# Side-chain recognition between a nanobody and a GIY-YIG domain protein

The target is a GIY-YIG domain-containing protein from Pseudomonadota: MTIEPRAYVYILASGRNGTLYTGSTTNLEGRIAEHKQGLLPGFTRRYGVTNLVWYEAFESLHDARDHEYAMKRWRRAWKLALIEKSNPDWIDLAESWNLG

The starting binder is a nanobody of 126 residues: QVQLVESGGGLVQAGGSLRLSCAASGRIFRIVMMGWYRQAPGKQRELVAAILGRDVEYYGDFVKGRFTISRGNAKNTVYLQMNSLSVEDTAVYYCAAEAFVRGPGTGGVGPAGDYWGQGTQVTVSS

Structure prediction before any mutation:
Amino acid sequence: MTIEPRAYVYILASGRNGTLYTGSTTNLEGRIAEHKQGLLPGFTRRYGVTNLVWYEAFESLHDARDHEYAMKRWRRAWKLALIEKSNPDWIDLAESWNLG
Amino acid sequence: QVQLVESGGGLVQAGGSLRLSCAASGRIFRIVMMGWYRQAPGKQRELVAAILGRDVEYYGDFVKGRFTISRGNAKNTVYLQMNSLSVEDTAVYYCAAEAFVRGPGTGGVGPAGDYWGQGTQVTVSS
């Protein structure tokens, strides 16, 4: 039996109070590395949205996808509230992960 | 299949306090937001306070520190402590939740639905 999380929901930002992107994944470090390397065509590559500013772990991918879907419809102010609570300096939380 | 039941409304003098409570019940799979809206006659319903996800509190600008939202010990329960009430706070207060629900059989979990209580009247007298 493992107690490790199985999935994550995350928010990327282009910078402090910048453009936001919400996503989910079973491999947070790998997914963030793909975003930073420009390997995922679409919105985040087009607009340079690669700083990890918030994430939350979930027990299942199904739960994470449900939560992601809800958050994508949230008003911007609610997403900012999540970020400001835990990461008021808008630090790239992946900075210390040495993503190569 | 989700019921939100409010309580705690009533008549209070300006400067006074009230505490509203709301409990959610039914086939709830996950609540992603739960909180309070209010609607005064002739006005649009407006957000008062919400708990986002696990524990992030959000307040409407007009609250200005007078109200506090919190979770109760009981599952799927939230409270709204309202202090320093004024006549402008007179409204029907609605509990609201954005939640995914379970179907009774093989029912999938679709997009989150919005659920509302019946409302509780808060009247602030001068």

The site is largely helical. The target's Asp63 and Asp66 form an acidic patch that leads on to His67, Tyr69 and Ala70. Trp74 lies in a loop, followed by a mostly nonpolar helical face of Ala77, Trp78, Ala81, Leu82 and Lys85, while a strand contributes Glu56 and Ala57.

Each round alters the template, meaning the best design so far. Numbering runs sequentially along each chain and follows no antibody convention. All structures and binding effects here come from computation rather than measurement.

## Round 1: alanine 112 to proline

The binder's Ala112, in CDR3, has no lasting contact with the target. The proline variant is predicted to be better able to bind, and becomes the template. Pro112 rests against the target's Tyr69, although the binder's Phe100 loses contact with Ala70. Proline rings pair well with aromatic faces, and a stiffer loop may also help.

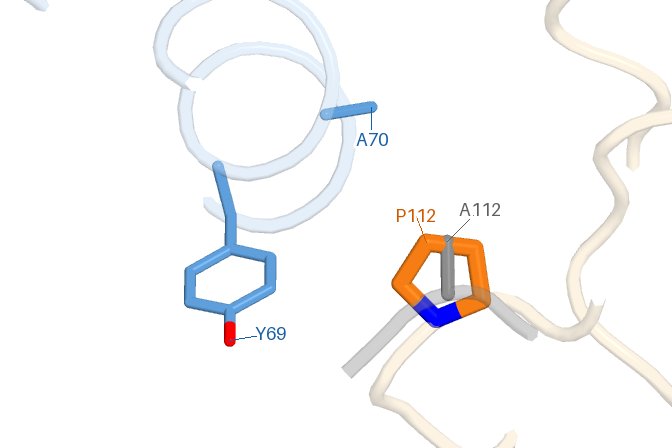
Alanine 112 to proline beside Tyr69 and Ala70, with the old side chain gray, the new one orange and target residues blue. Dashes in these pictures mark polar contacts in a single prediction; the text goes by what most predictions agree on, which may be fewer bonds.

## Round 2: glutamate 98 to tryptophan

Glu98 of CDR3 forms a hydrogen bond with the target's Trp74. Its mutation to tryptophan is computed to be strongly affinity-reducing, and is dropped. No reliable binding geometry emerges, so any explanation is tentative: the indole cannot accept the hydrogen bond and may be too large for the space.

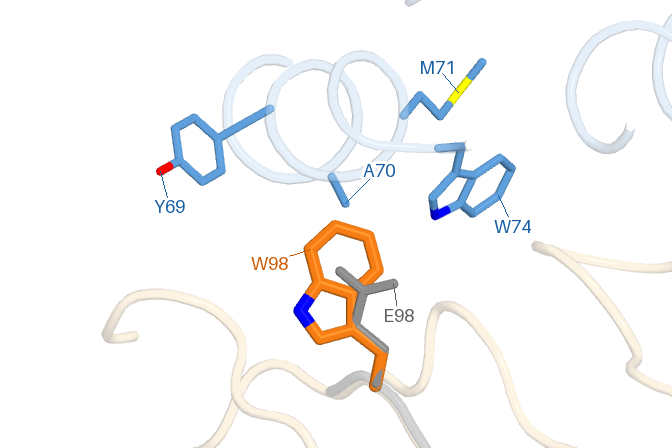
Glutamate 98 to tryptophan, overlaid on the earlier pose, with the target's Tyr69, Ala70, Met71 and Trp74.

## Round 3: phenylalanine 100 to tyrosine

Tyrosine replaces Phe100, a CDR3 residue lying against the target's Asp66. What follows is a large predicted impairment, and the template stands. The variant cannot be placed on the target with any certainty. Perhaps this position has no room to extend a rigid ring by a hydroxyl.

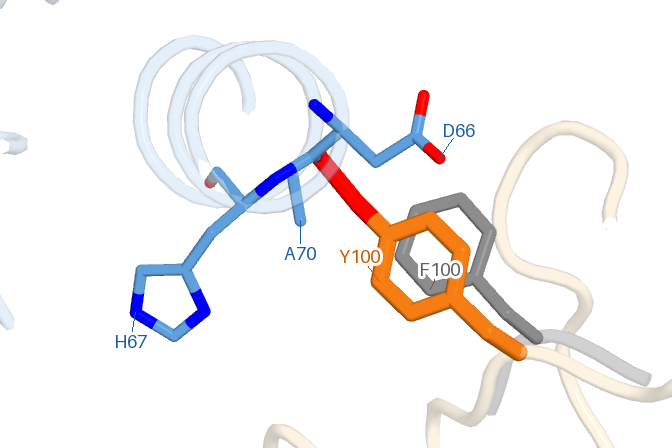
Phenylalanine 100 to tyrosine, with the target's Asp66, His67 and Ala70.

## Round 4: glutamate 98 to glutamine and phenylalanine 100 to serine

In the template, Glu98 bonds to the target's Trp74 and Phe100 meets its Asp66. With glutamine and serine in their places, the modelled interface binds far better, and both mutations are kept.

Gln98 preserves the hydrogen bond, Ser100 only grazes Asp66, and the binder's Pro112 now reaches that aspartate too. Shedding a negative charge near an acidic patch may help, as may clearing away a bulky ring, but the two contributions cannot be separated.

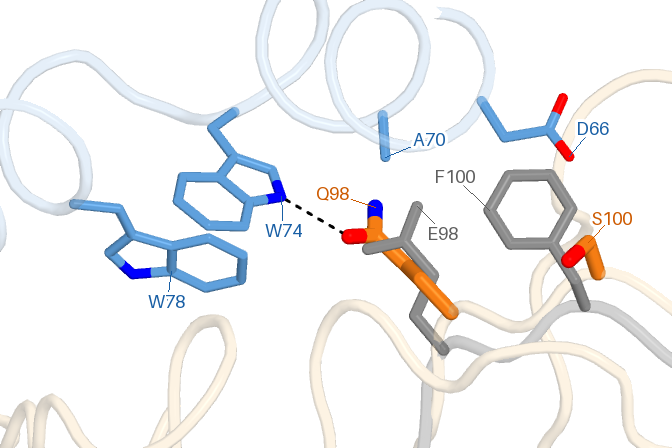
Glutamate 98 to glutamine and phenylalanine 100 to serine, with the target's Asp66, Ala70, Trp74 and Trp78.

## Round 5: glutamine 98 to methionine and glycine 107 to serine

Gln98 holds the hydrogen bond to the target's Trp74, while Gly107, also in CDR3, has no regular partner. After mutation to methionine and serine, the binder is expected to bind more loosely, so neither is retained.

Met98 makes nonpolar contact with the target's Ala70 and Trp74, framework Leu47 gains the target's Arg75, and Ser107 stays unengaged. The added packing may fail to repay the lost hydrogen bond, though serine could also disturb the loop.

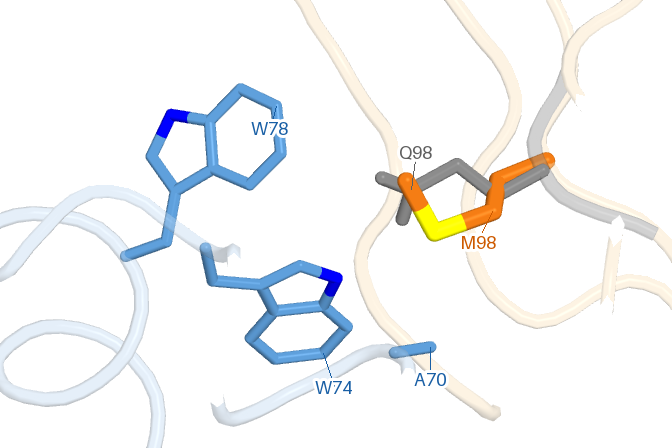
Glutamine 98 to methionine, with the target's Ala70, Trp74 and Trp78.

## Round 6: glutamine 98 to aspartate and glycine 108 to glutamate

Aspartate replaces Gln98, the partner of the target's Trp74, and glutamate replaces Gly108, a CDR3 residue without stable contacts. The variant is predicted to be much less able to bind, and is set aside.

Asp98 merely brushes the target's Ala70, Arg73 and Trp74, and Glu108 finds no partner. Aspartate is probably too short for the hydrogen bond, and the acidic patch may repel either new charge.

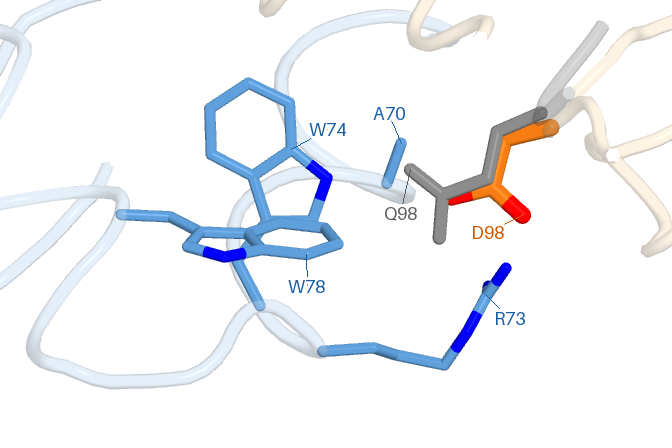
Glutamine 98 to aspartate, with the target's Ala70, Arg73, Trp74 and Trp78.

## Round 7: phenylalanine 29 to leucine and arginine 30 to serine

Both CDR1 residues touch the target's Asp63, with Arg30 forming a salt bridge to it and also meeting the target's Phe58. Together, the mutations are computed to be affinity-enhancing, and they enter the template.

Ser30 hydrogen-bonds to Asp63, and Leu29 skims the target's Asp66. In CDR2, Arg54 now contacts the target's Glu56 and bonds to the backbone of its Ala57. Smaller CDR1 side chains may let the binder settle toward this strand, although neither mutation can take the credit alone.

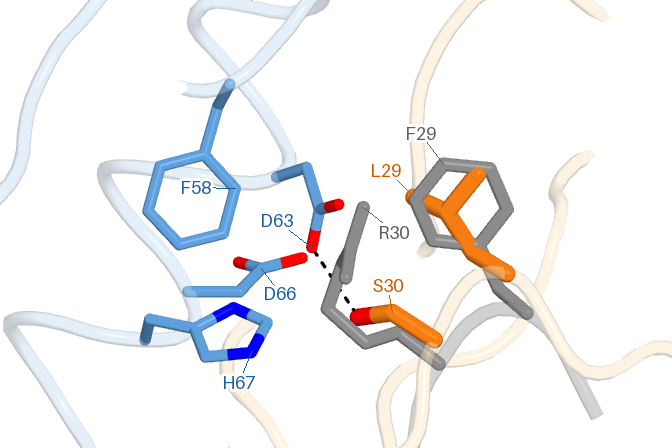
Arginine 30 to serine and phenylalanine 29 to leucine, with the target's Phe58, Asp63, Asp66 and His67.

## Round 8: glycine 53 to tryptophan

Tryptophan replaces Gly53 of CDR2, which lies just within reach of the target's Trp74. The predicted consequence is severe impairment, and glycine stays.

Trp53 contacts the target's Trp54, Glu56, Phe58 and His67, and the binder's Ala50 gains Trp78. However, the binder's Arg54 leaves the strand and its Val32 loses Trp74. The large ring seems to win its contacts by displacing more useful ones.

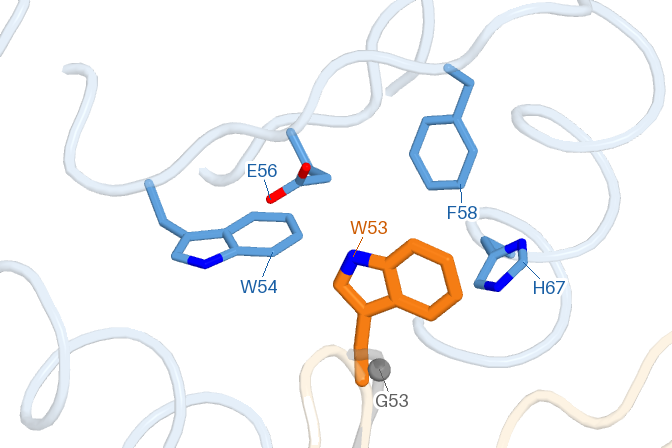
Glycine 53 to tryptophan, with the target's Trp54, Glu56, Phe58 and His67.

## Round 9: methionine 33 to leucine and arginine 54 to glycine

Met33 of CDR1 lies against the target's Trp78, while Arg54 makes a salt bridge with the target's Glu56 and a backbone hydrogen bond with Ala57. With leucine and glycine, the modelled interface binds far worse, and the pair is discarded.

Leu33 touches both Trp74 and Trp78, but Gly54 hardly reaches Glu56. The binder's Leu29, Val32 and Leu52 gain His62, Asp66 and Leu82 respectively, and Val32 loses Trp74. Removing arginine's polar bonds is a plausible cost, but leucine may contribute too.

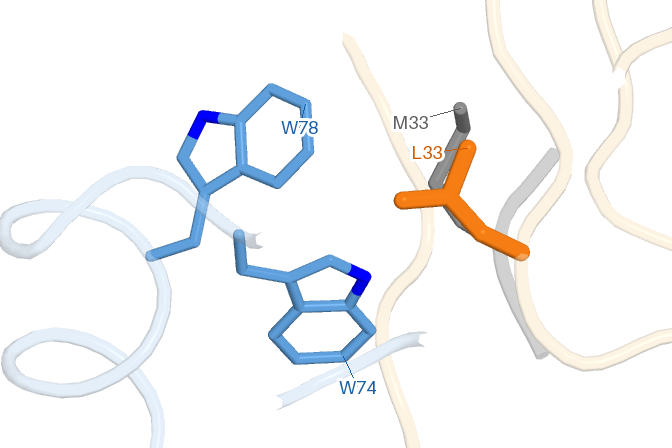
Methionine 33 to leucine, with the target's Trp74 and Trp78.

## Round 10: glycine 53 to threonine

Gly53 has only its faint contact with the target's Trp74. After mutation to threonine, the binder is expected to bind about as before, and the template is unchanged.

Thr53 meets the target's Trp54 and Leu82 and hydrogen-bonds to Glu56, while the binder's Arg54 loses its salt bridge and backbone bond. The binder's Leu29, Val32 and Leu47 pick up His62, Asp66 and Arg75 respectively. Gains and losses appear to cancel.

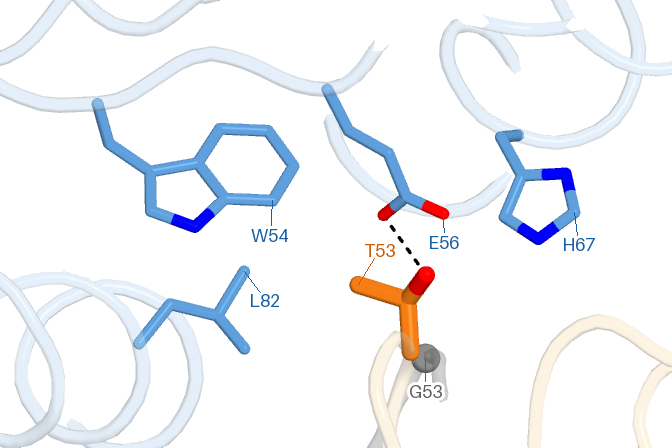
Glycine 53 to threonine, with the target's Trp54, Glu56, His67 and Leu82.

## Round 11: serine 30 to arginine and serine 100 to arginine

Ser30 and Ser100 of the current template hydrogen-bond to the target's Asp63 and Asp66 respectively. The double arginine variant is predicted to be less able to bind, so the serines remain.

Arg30 forms a salt bridge with Asp63 and touches the target's Phe58, and Arg100 pairs with both aspartates. Yet the binder's Arg54 loses Glu56 and Ala57. Despite their complementary charge, the long side chains may hold the binder away from the strand.

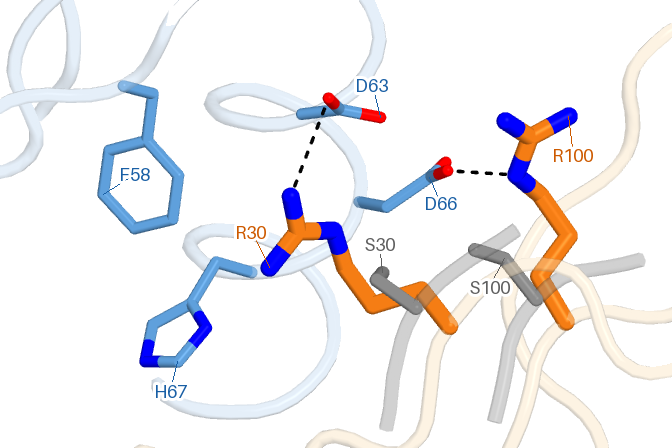
Serines 30 and 100 to arginine, with the target's Phe58, Asp63, Asp66 and His67.

## Round 12: glycine 110 to glutamate

Gly110 of CDR3 makes glancing contact with the target's Asp66. The mutation is computed to be roughly affinity-neutral, and is not adopted. Glu110 is just as marginal, and the binder's Leu29 gains the target's His62. The carboxylate probably faces solvent, where its charge matters little.

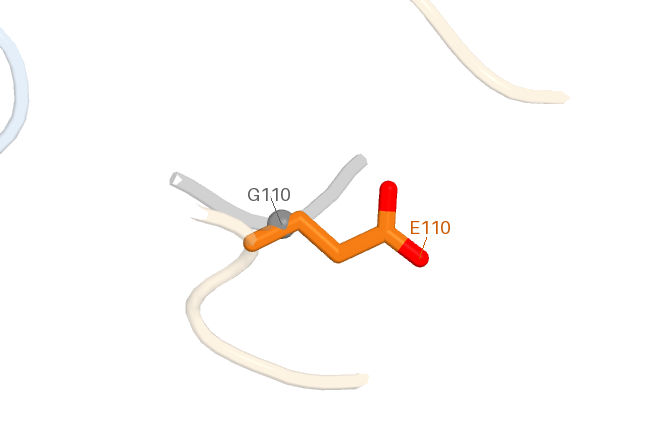
Glycine 110 to glutamate, with no target residue near enough to draw.

## Round 13: methionine 33 to valine

Valine replaces Met33, which leans on the target's Trp78. Essentially no net effect on binding is predicted, and methionine stays. Val33 contacts both Trp74 and Trp78, while the binder's Val32 gives up Trp74 and its Leu29 gains His62. Nonpolar contact seems simply to be redistributed.

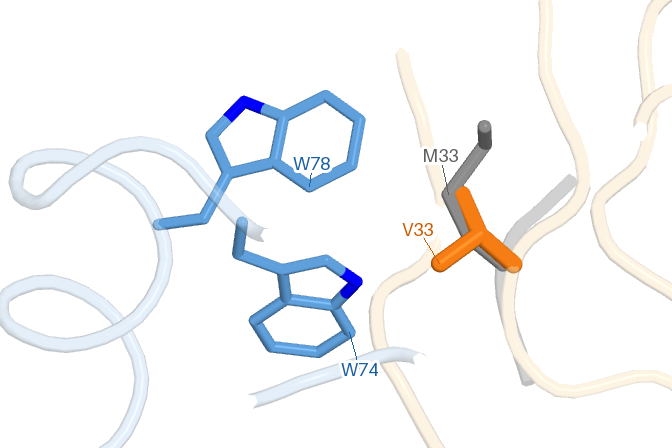
Methionine 33 to valine, with the target's Trp74 and Trp78.

## Round 14: valine 32 to leucine

Val32 of CDR1 sits against the target's His67, Ala70 and Trp74. For the leucine variant, the modelled interface binds much the same, so the template keeps valine. Leu32 retains His67 and Ala70 but loses Trp74, suggesting that a slightly larger aliphatic group fits without adding anything.

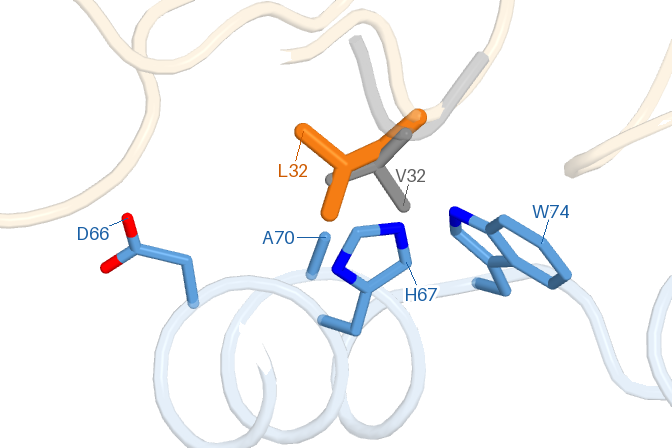
Valine 32 to leucine, with the target's Asp66, His67, Ala70 and Trp74.

## Round 15: methionine 33 to isoleucine

Met33, the neighbor of the target's Trp78, becomes isoleucine. After this mutation the binder is expected to bind far more loosely, and the template stands. Ile33 touches Trp74 and Trp78 just as the tolerated valine does, so the contacts do not explain the loss. Nor does branching at the beta carbon, which the two residues share.

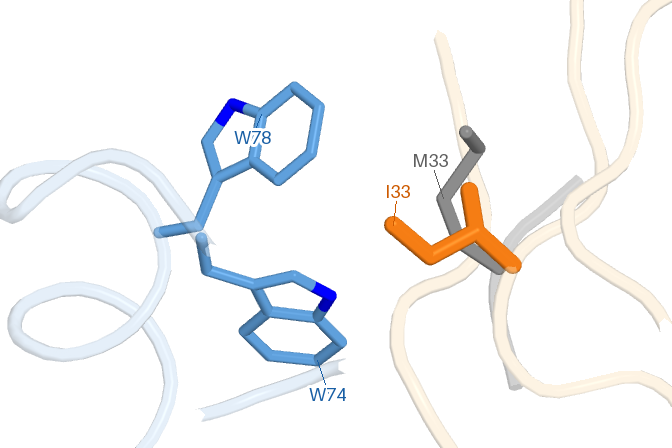
Methionine 33 to isoleucine, with the target's Trp74 and Trp78.

## Round 16: isoleucine 31 to threonine

Ile31 of CDR1 lightly brushes the target's His67. The threonine variant is predicted to be about equally able to bind, and is not carried forward. Thr31 keeps the same faint contact, and the binder's Leu29 gains Asp63. Position 31 is probably too peripheral for this change in polarity to matter.

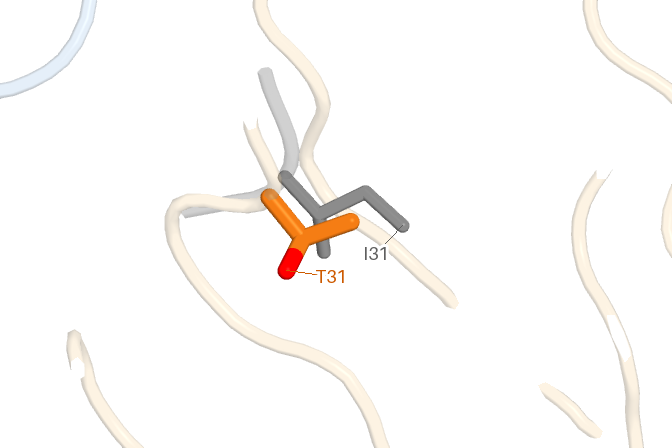
Isoleucine 31 to threonine, with no target residue close enough to show.

## Round 17: leucine 52 to aspartate and valine 56 to phenylalanine

In CDR2, Leu52 covers the target's Trp74 and Trp78, and Val56 rests on its Ala81, Leu82 and Lys85. The paired mutations are computed to be strongly affinity-reducing, and are rejected. No dependable arrangement of the complex is found. Burying a charge against the tryptophans, crowding the helix with a phenyl ring, or both could be responsible.

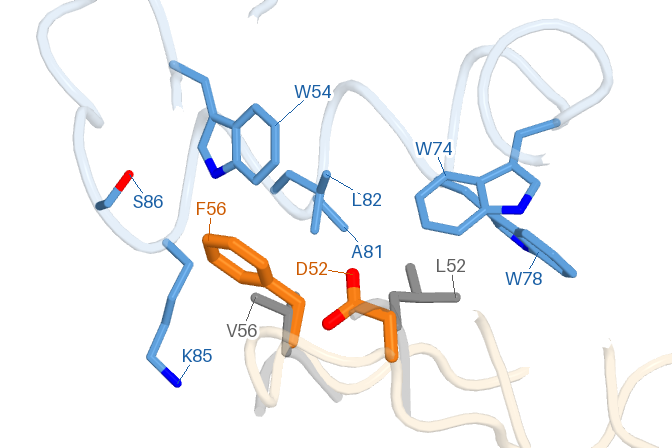
Valine 56 to phenylalanine and leucine 52 to aspartate, overlaid on the earlier pose, with target residues including Trp74, Trp78, Ala81, Leu82 and Lys85.

## The final design

The best design overall is the template from round 7: QVQLVESGGGLVQAGGSLRLSCAASGRILSIVMMGWYRQAPGKQRELVAAILGRDVEYYGDFVKGRFTISRGNAKNTVYLQMNSLSVEDTAVYYCAAQASVRGPGTGGVGPPGDYWGQGTQVTVSS

It carries leucine 29, serine 30, glutamine 98, serine 100 and proline 112. It is predicted to bind far better than the starting nanobody, and its interface is modelled with confidence.

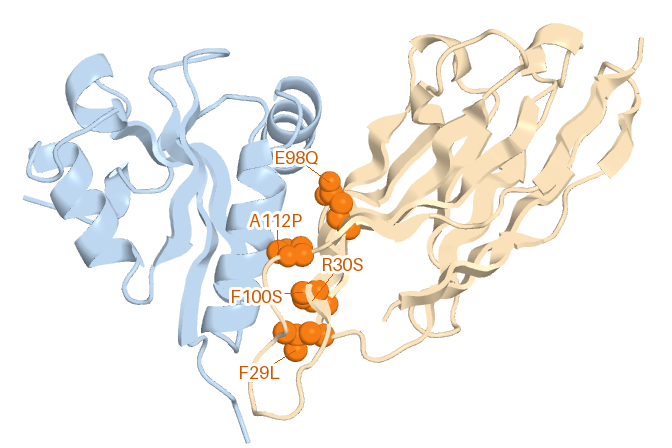
The final complex, with the target pale blue, the binder pale orange and side chains that differ from the start as orange spheres.

## What this target wants from a binder

The predictions favor a nonpolar cover for the target's Trp74, Trp78 and adjoining helices, supplied by the binder's Val32, Met33, Leu47, Leu52, Val56 and Tyr58. Leucine is tolerated at 32 and valine at 33. In CDR3, Pro111 and Pro112 provide compact rings against the target's Tyr69.

Around this core, they favor well-placed polar groups: a glutamine-length hydrogen-bond partner at 98 for the target's Trp74, small serines at 30 and 100 for Asp63 and Asp66, and arginine at 54 for Glu56 and the Ala57 backbone. Several of these preferences rest on paired mutations.

They disfavor tryptophan at binder positions 53 and 98, tyrosine at 100 and isoleucine at 33. Methionine or aspartate at 98, arginines at 30 and 100, and aspartate 52 with phenylalanine 56 also fare poorly in the combinations tried. Extra contacts, even salt bridges, bring no predicted gain in the variants where they cost Arg54 its hold on the target's strand.